The target surface covered by this binder is mostly helical and largely nonpolar, with a short loop at one end and positive charge at the other. It belongs to a bacterial DUF234 domain-containing protein, and the binder is a miniprotein of 79 residues.

Target sequence: MPVIAPTWLRRDGRLDPERLLEAFVAFWRQHAEALLASTPYAEIAPHLVLMAFLHRVVNGRGRVEREVAIGSGRMDLLVEYGQDRLAMELKVWRPGDPDPKREGLAQLDGYLEGLGLDRGWLLIFDRRPGIARLRDRTTTEVALTPGGREVTVIRA

Starting binder sequence: DRFKRYLKVFNEILKEEGYFDNRKDYEEAFLDFLIFQFNQIDNGFDDGFDERFERFLRRLRRSDRRIYRVFKRFFDRLQ

The two are predicted to dock like this:
């Protein structure tokens, strides 16, 4: 039985951000609703699900760091896998609040600059009532930060 | 359906063991459960499942006997 490489890795063993994104989106669409419904701490459950997914991705060969201090701020997550680093900022979109995309892009721009990275992920967990089911509303897009850095925006 | 049942059983045990009384304790236990479940999603429930679960239990026993008891009870209820 041949060994099947994880879908989020290139053949040289480096982290492939596009394949990782595809794997996360597929996982989220399939499982997130059940996972999120099981917790008494609903606000933090998306963070926990994401962290567990990322922990599986690094599989003991990397790190997932929380609350990373960068300048005067704290970035939510940094994934390190070999020489690859992926910065992530997480937002919760609550009823009555504006879309957090603009604020999140601005915050992540500063973190990317401080880390010397050109790309990152902004995850927006939509907590507004009456919207489509999680599996039907998960989307991705690419946006530019104020400093011109490319960020993958994931709405979940 | 199986996944929802597993979640329900695990949360019942956590409640019985007092994990709902402390948010940090619950978060750590739930994360451990999710990591365990993600490994099973990737590998399925094949002939290696019991062996992987026993290895996971041995690791927990060395690091945290309280959460080890939770997972041991979880596995026993799935029998």
């Amino acid at each position: 039985m041949p060994v099947i490489a994880p879908t989020w890795l290139r053949r040289d063993g480096r982290l492939d951000p596009e394949r990782l994104l595809e794997a996360f989106v597929a996982f989220w669409r399939q499982h997130a609703e059940a996972l999120l419904a099981s917790t008494p701490y609903a606000e933090i459950a998306p963070h926990l699900v994401l962290m567990a997914f990322l922990h599986r991705v690094v599989n003991g060969r990397g790190r997932v760091e929380r609350e990373v201090a960068i300048g005067s701020g704290r970035m939510d997550l940094l994934v390190e896998y070999g020489q690859d680093r992926l910065a992530m900022e997480l937002k919760v979109w609550r009823p009555g609040d504006p879309d957090p995309k603009r604020e999140g892009l601005a915050q992540l721009d500063g973190y990317l600059e401080g880390l010397g990275l050109d790309r990152g992920w902004l995850l927006i967990f939509d907590r507004r009532p009456g919207i489509a089911r999680l599996r039907d509303r998960t989307t991705t897009e690419v946006a530019l930060t104020p400093g011109g850095r490319e960020v993958t925006v994931i709405r979940a | 359906d199986r996944f929802k049942r597993y979640l329900k059983v695990f949360n019942e045990i956590l409640k019985e063991e007092g994990y709902f009384d402390n948010r940090k304790d619950y978060e750590e236990a739930f994360l451990d459960f999710l990591i365990f479940q993600f490994n099973q999603i990737d590998n399925g429930f094949d002939d290696g499942f019991d062996e992987r679960f026993e290895r996971f239990l041995r690791r927990l026993r060395r690091s945290d006997r309280r959460i080890y008891r939770v997972f041991k009870r979880f596995f026993d209820r799935l029998q």

Every structure and binding outcome here was predicted by computation, and none was measured in an experiment.

In the starting model, the binder's first helix lay against target Ala34, Leu35 and Ser38. Its second helix ran from the target's loop at Thr39, Pro40 and Tyr41, across Leu48 and Ala52, to Arg56. Each variant was made from the baseline, meaning the best design up to that point, and compared with it. Replacements always refer to the binder.

## Variant 1: N22D

N22D was predicted to leave binding to the target essentially unchanged. Asn22, in a binder loop, only grazed target Tyr41, and Asp22 made no lasting contact. A position so peripheral apparently had little to lose by taking on a negative charge. The starting design remained the baseline.

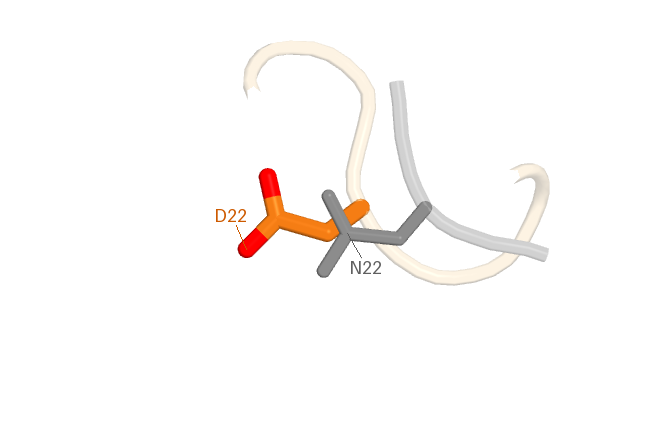
N22D, with no target residue near enough to draw; close-ups show the old side chain in gray, the new one in orange and target residues in blue. The close-ups each come from a single predicted structure, whose polar contacts are dashed; a bond that most other predictions lack is treated as absent in the text.

## Variant 2: Y26R+E27G

Y26R+E27G produced looser predicted binding than the baseline. In the second helix, Tyr26 had hydrogen-bonded to target Thr39 and rested against Thr39, Pro40 and Tyr41, while Glu27 lay on target Ile44 and Leu48. The variant could not be placed reliably on the target. Arginine removes the aromatic ring, and glycine removes a side chain and tends to destabilize helices, so either could have been responsible. Neither was kept.

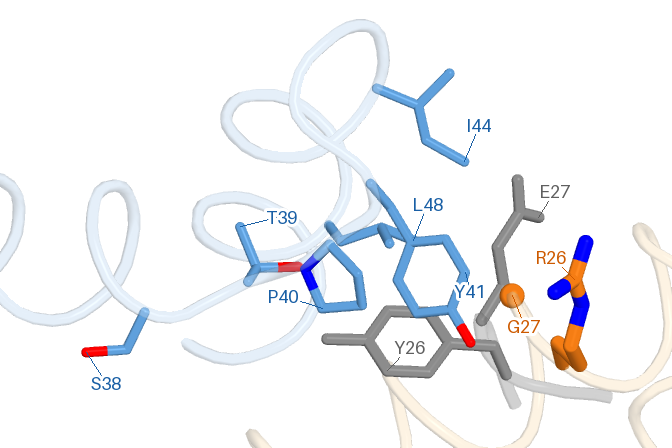
Y26R+E27G with target Ser38, Thr39, Pro40, Tyr41, Ile44 and Leu48.

## Variant 3: I35S

Set against the baseline, I35S was computed to be about equivalent. Ile35, in the second helix, had covered target Ala52 and His55, and the small, polar serine held on to neither. New contacts appeared elsewhere, including binder Phe30 with target Leu35 and binder Leu31 with target Leu48, and may have compensated. The baseline kept isoleucine, although its contacts seemed dispensable.

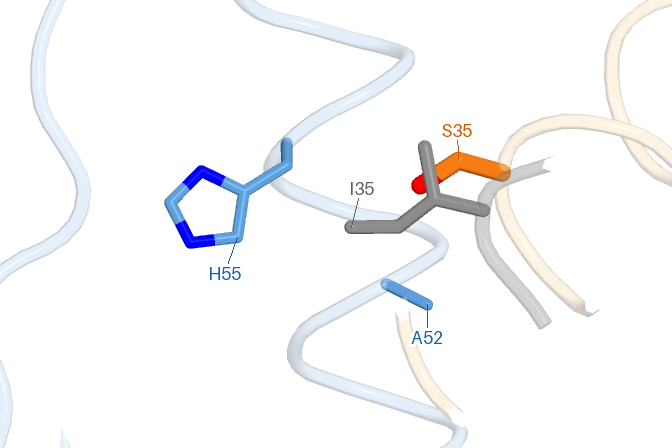
I35S with target Ala52 and His55.

## Variant 4: F38I

F38I was predicted to strengthen binding to the target. Binder Phe38, further along the second helix, had sat among target Phe27, Ala52, Phe53 and Arg56. Isoleucine kept these partners except Phe53, and binder Phe30 gained target Thr39. The first helix lost contacts, including the hydrogen bond from Asn11 to the backbone of target Ser38.

The contacts alone do not explain the gain, but a more compact hydrophobic side chain may have fitted this site more comfortably. This variant became the baseline.

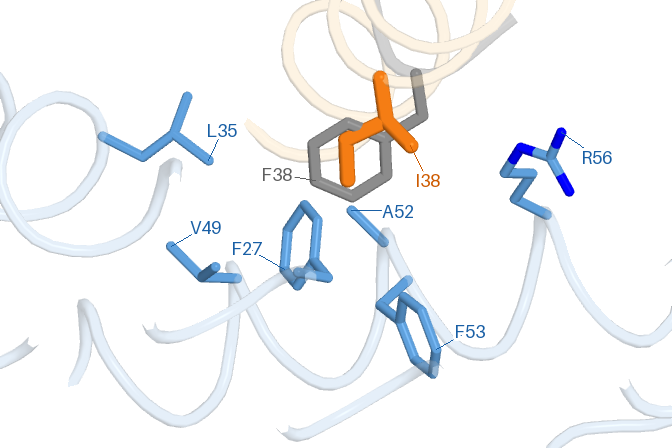
F38I with target Phe27, Leu35, Val49, Ala52, Phe53 and Arg56.

## Variant 5: I35R

I35R, compared with the baseline, gave much looser predicted binding. Where Ile35 had lain on target Ala52 and His55, arginine left the complex without a dependable pose. Since serine had been tolerated, losing isoleucine was probably not the whole problem. A long, positive side chain may be hard to accommodate beside His55 and the nearby target Arg56. The replacement was dropped.

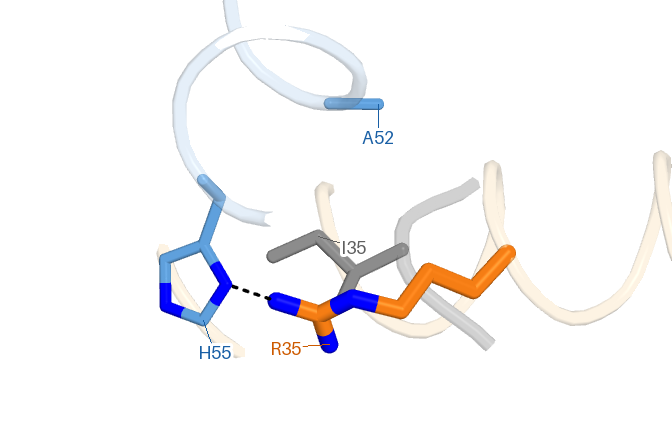
I35R with target Ala52 and His55.

## Variant 6: I38D

Relative to the baseline, I38D was computed to be far worse. Ile38 had nestled against target Phe27, Ala52 and Arg56, but with aspartate no trustworthy arrangement emerged. Although Arg56 might seem a partner for an acid, the surroundings are mostly nonpolar, and stripping water from a carboxylate there would probably be costly. Isoleucine stayed.

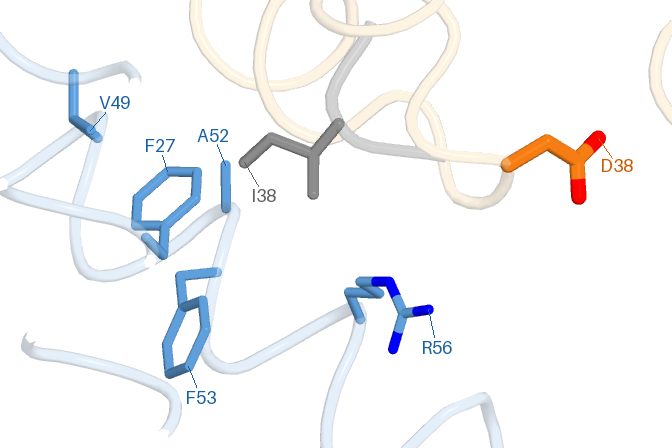
I38D, laid onto the earlier design's pose, with target Phe27, Val49, Ala52, Phe53 and Arg56.

## Variant 7: L7V+Y26W

L7V+Y26W was predicted to strengthen binding greatly. In this baseline, Tyr26 touched target Pro40 and Tyr41; tryptophan kept both and also reached Thr39 and Leu48. In the first helix, Leu7 had leaned on target Ser38, whereas valine met target Leu35. The binder shifted, restoring the Asn11 hydrogen bond and the contacts of Lys4 with target Ala34 and Phe20 with target Pro40, while Phe3 left target Ala34 and Glu27 left target Ile44.

The broad indole ring plausibly bridged the target's loop and helix, and valine may have let the first helix settle. Their contributions were not separated, and both entered the baseline.

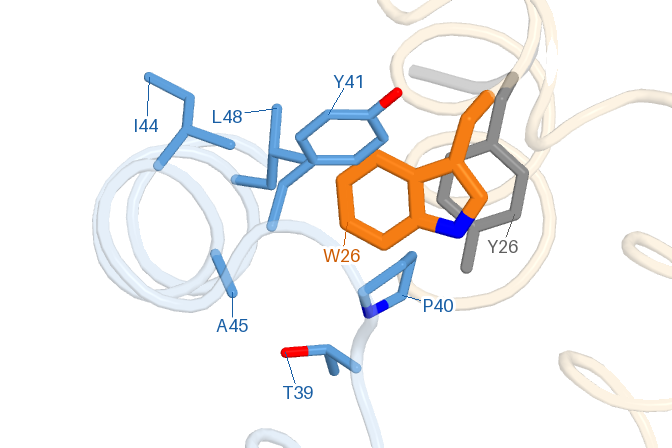
Y26W with target Thr39, Pro40, Tyr41, Ile44, Ala45 and Leu48.

## Variant 8: K8L+N11Y

K8L+N11Y led to much looser modelled binding than the baseline. In the first helix, Lys8 had just brushed target Ser38, and Asn11 had hydrogen-bonded to its backbone. Neither new side chain found a stable partner. The binder moved, with Val7 sliding from target Leu35 to Ser38, Lys4 leaving target Ala34 and Phe20 leaving target Pro40. Large, less polar residues may suit this loop edge poorly, though neither replacement can be blamed alone. Both were discarded.

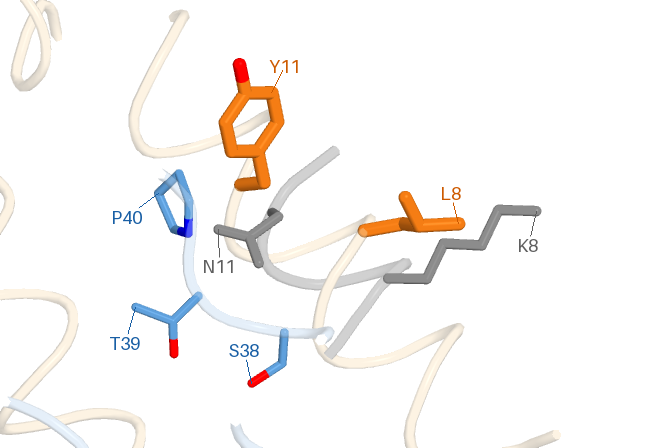
K8L+N11Y with target Ser38, Thr39 and Pro40.

## Variant 9: L34M+I35R

Against the baseline, L34M+I35R came out worse in the prediction. Binder Leu34, in the middle of the second helix, had touched target Leu35, Leu48 and Val49, and methionine lost Leu48. Arg35 this time lay on target Ala52 and His55, as isoleucine had, while Trp26 gained target Ala45 and Ile38 gained target Phe53.

The decline agreed with the earlier arginine result. Because the baseline had changed since then, the milder loss cannot be credited to methionine. The pair was not retained.

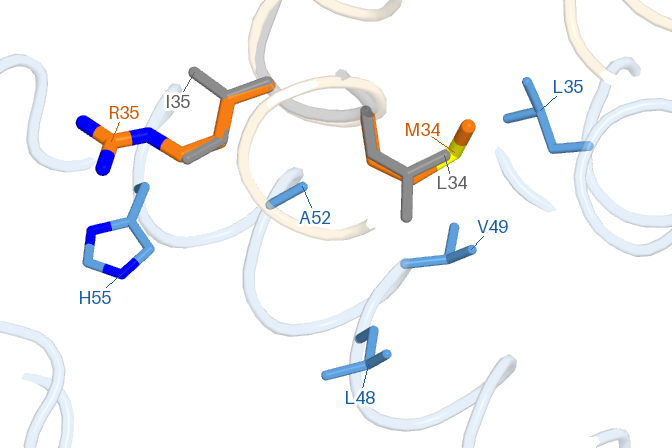
L34M+I35R with target Leu35, Leu48, Val49, Ala52 and His55.

## Variant 10: D76R

D76R was predicted to leave binding about where it was. Position 76 lies in the binder's fourth helix, and neither aspartate nor arginine engaged the target. Reversing a charge away from the interface seemed to matter little, and the baseline stood.

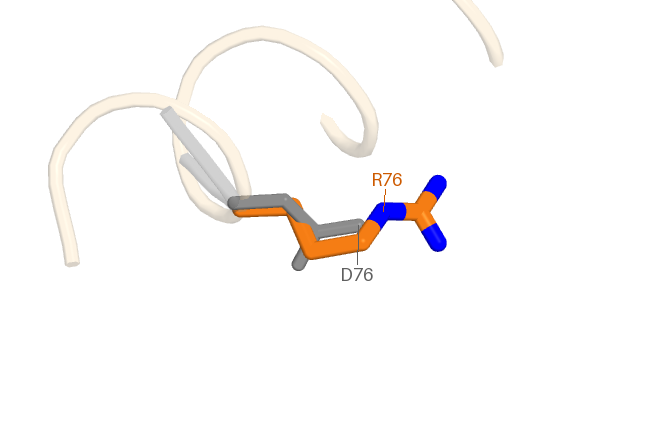
D76R, with no target residue close enough to be drawn.

## Variant 11: F3L

F3L produced tighter predicted binding than the baseline. Near the start of the first helix, Phe3 had touched only target His31. Leucine kept that contact and added target Ala34 and Leu35, and binder Glu27 returned to target Ile44. A smaller, branched side chain probably followed this helical surface better than a flat ring. Leu3 was carried forward.

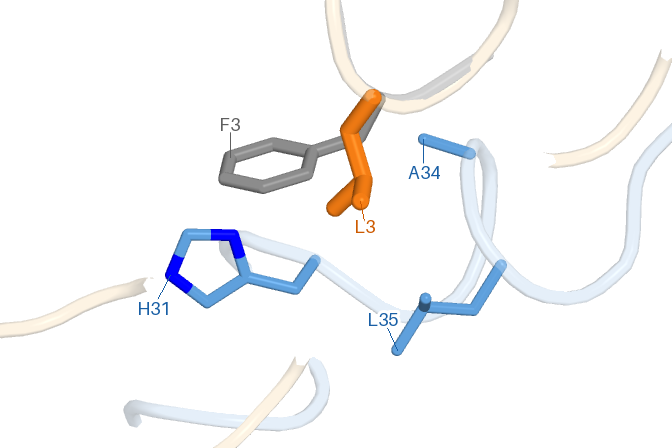
F3L with target His31, Ala34 and Leu35.

## Variant 12: N11Q

Beside the baseline, N11Q was computed to be roughly equivalent. Glutamine, longer by a methylene group, rested against target Ser38 without making asparagine's backbone hydrogen bond. Binder Trp26 and Phe30 also lost touch with target Thr39. That hydrogen bond therefore appeared not to be essential when a similar polar residue filled the position. Asn11 was retained.

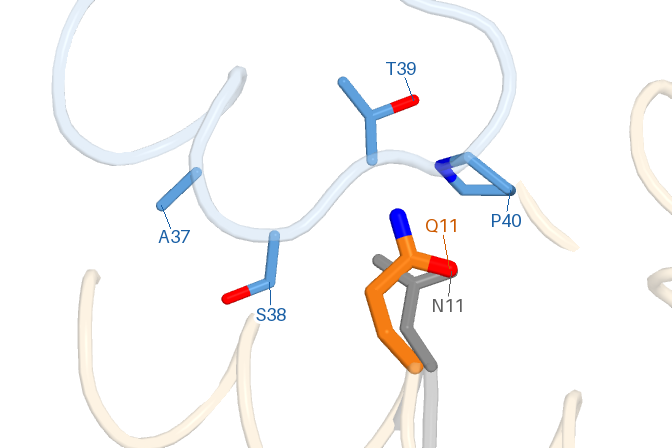
N11Q with target Ala37, Ser38, Thr39 and Pro40.

## Variant 13: I41L

I41L was expected from the model to leave binding much the same. Binder Ile41, late in the second helix, lay against target His31, and leucine touched target Phe27 as well. The two side chains match in size and hydrophobicity, which may be why the added contact brought no clear benefit. The baseline did not change.

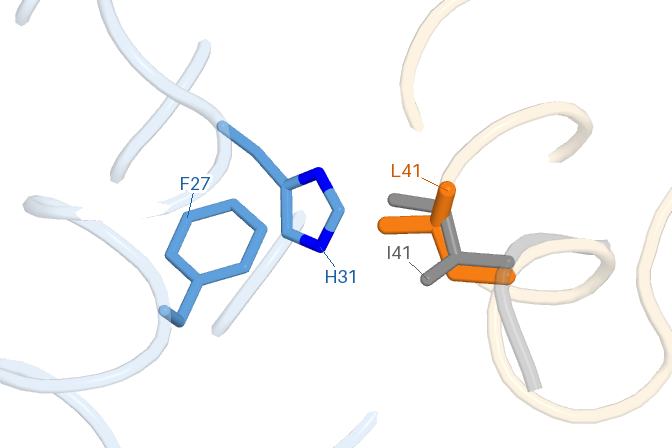
I41L with target Phe27 and His31.

## Variant 14: L34F

L34F gave far looser predicted binding than the baseline. Phenylalanine met the same target residues as binder Leu34 had: Leu35, Leu48 and Val49. The losses appeared further off, where the backbone of binder Phe20 no longer hydrogen-bonded to target Tyr41 and binder Arg23 came away from the same residue. The bulkier ring may have acted as a wedge, lifting that end of the binder even as its local contacts survived. Leucine was kept.

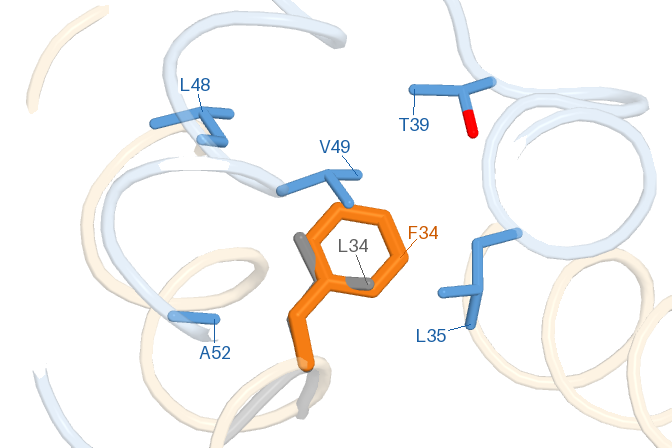
L34F with target Leu35, Thr39, Leu48, Val49 and Ala52.

## Variant 15: N11Q+D76R

In comparison with the baseline, N11Q+D76R was predicted to be about equal. Gln11 again traded the hydrogen bond for simple contact with target Ser38, and Arg76 stayed clear of the target. Trp26 and Phe30 lost target Thr39, and Glu27 lost target Ile44. Replacements that had been neutral separately were also neutral together, and neither was adopted.

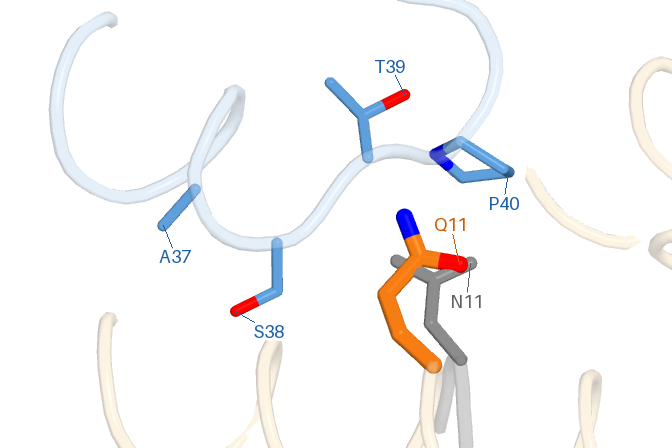
N11Q with target Ala37, Ser38, Thr39 and Pro40.

## Variant 16: D76R

D76R, now tried alone on the baseline containing Leu3, left predicted binding essentially unchanged. As before, neither side chain at this fourth-helix position had a persistent target partner. Asp76 remained.

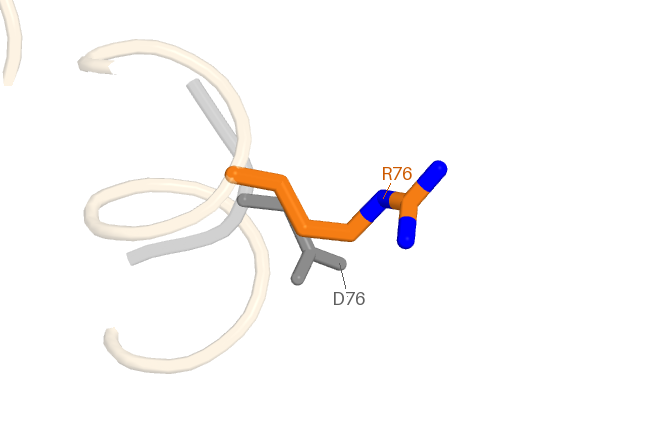
D76R, with no target residue within drawing range.

## Variant 17: D42S

D42S yielded modelled binding equivalent to that of the baseline. Asp42, toward the end of the second helix, had lain against target Arg56 and formed a salt bridge with it. Serine kept the contact and made a hydrogen bond instead. Water competes for charged groups at an interface's edge, so the salt bridge may have offered little more than a neutral polar contact. Aspartate stayed in the baseline.

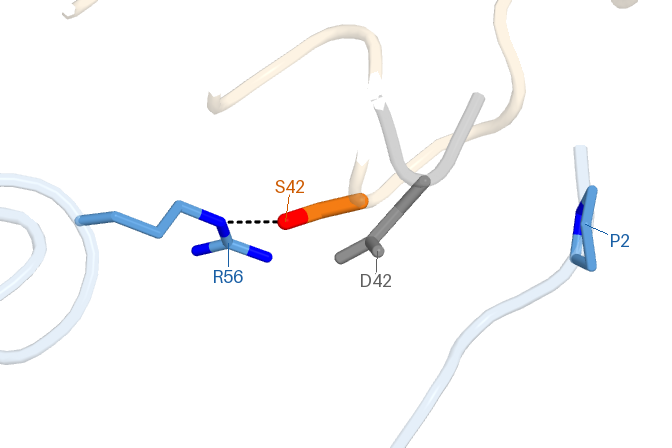
D42S with target Pro2 and Arg56.

## Variant 18: D1S+Q37M

Relative to the baseline, D1S+Q37M was computed to bind better. Asp1, at the binder's amino terminus, had no regular target partner, and serine only skimmed target Ala34. In the second helix, neither Gln37 nor Met37 made sustained contact with the target. The contacts thus do not account for the improvement. An effect on the binder's own fold is possible, since methionine favors helices and nonpolar packing, but neither replacement was tested alone. Both joined the baseline.

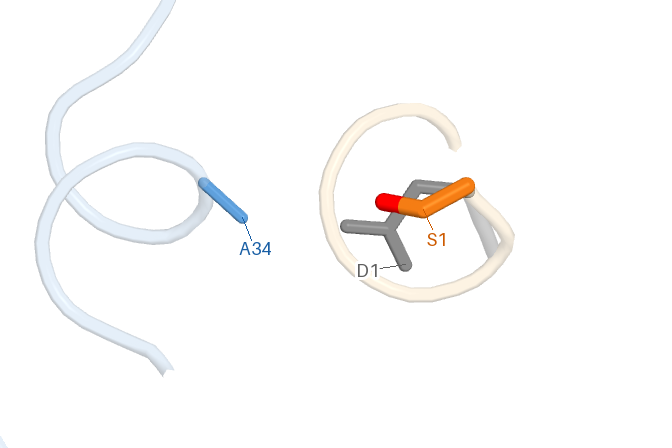
D1S with target Ala34.

## Variant 19: L3F+V7Y

L3F+V7Y was predicted to weaken binding severely. Leu3 had covered target Ala34 and Leu35, while phenylalanine once more touched only target His31. Tyr7 kept valine's contact with target Leu35 and added contact with target Ala37, including a hydrogen bond to its backbone. Binder Lys4 lost target Ala37 and Phe30 lost target Thr39, and gains by Arg23 and Leu34 did not make up the difference.

Phenylalanine had already proved the poorer choice at position 3, so tyrosine's share is uncertain. Together, the rings may have crowded the first helix. Neither was kept.

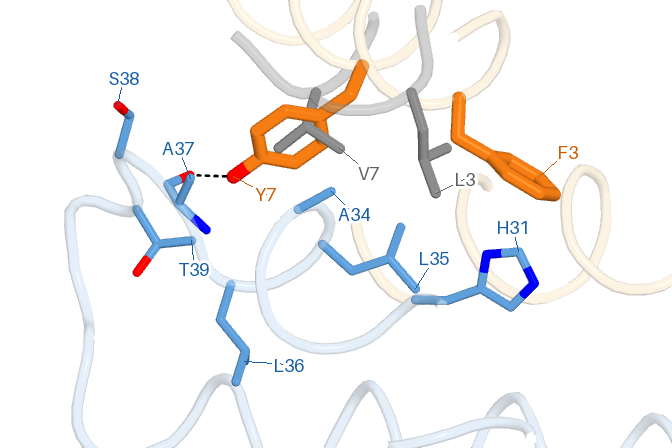
L3F+V7Y with target His31, Ala34, Leu35, Leu36, Ala37, Ser38 and Thr39.

## The final design

The best design overall was variant 18, which carried D1S+F3L+L7V+Y26W+Q37M+F38I. Its interface was modelled with confidence, and it was predicted to bind far better than the starting design.

Final binder sequence: SRLKRYVKVFNEILKEEGYFDNRKDWEEAFLDFLIFMINQIDNGFDDGFDERFERFLRRLRRSDRRIYRVFKRFFDRLQ

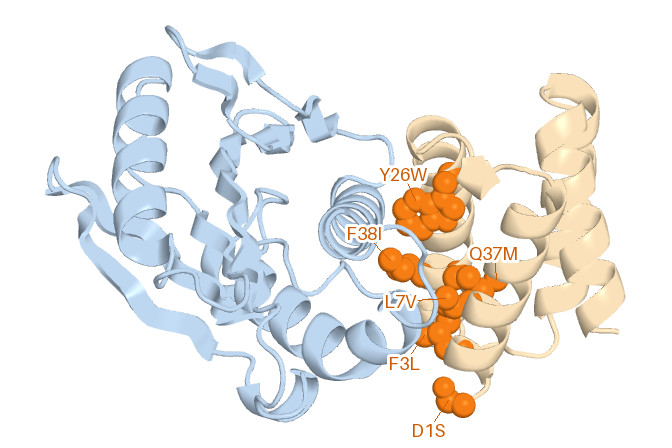
The whole final complex, with the target in pale blue, the binder in pale orange and side chains that differ from the start as orange spheres.

For this target, the predictions favor a hydrophobic second helix with side chains sized to each site. Binder position 34 preferred leucine to phenylalanine against target Leu35, Leu48 and Val49. Position 38 preferred isoleucine to phenylalanine, and especially to aspartate, against target Phe27, Ala52 and Arg56. A large ring suited position 26, where tryptophan spanned the target's Thr39 to Tyr41 loop and Leu48. In the first helix, compact aliphatic residues were favored over target Ala34 and Leu35, namely Leu3 and Val7, although Val7 and Trp26 were only assessed as a pair. Binder Phe20, Phe30 and Leu31 also lined the interface but were never varied.

The margins allowed more freedom: asparagine or glutamine at binder position 11, isoleucine or serine at 35, isoleucine or leucine at 41, and aspartate or serine at 42. The predictions argue against arginine at 35, an acid at 38 and phenylalanine at 3 or 34, and against the pairs Y26R+E27G, K8L+N11Y and L3F+V7Y. On this surface, modelled binding seemed to depend more on how well the side chains fitted than on any particular hydrogen bond or salt bridge.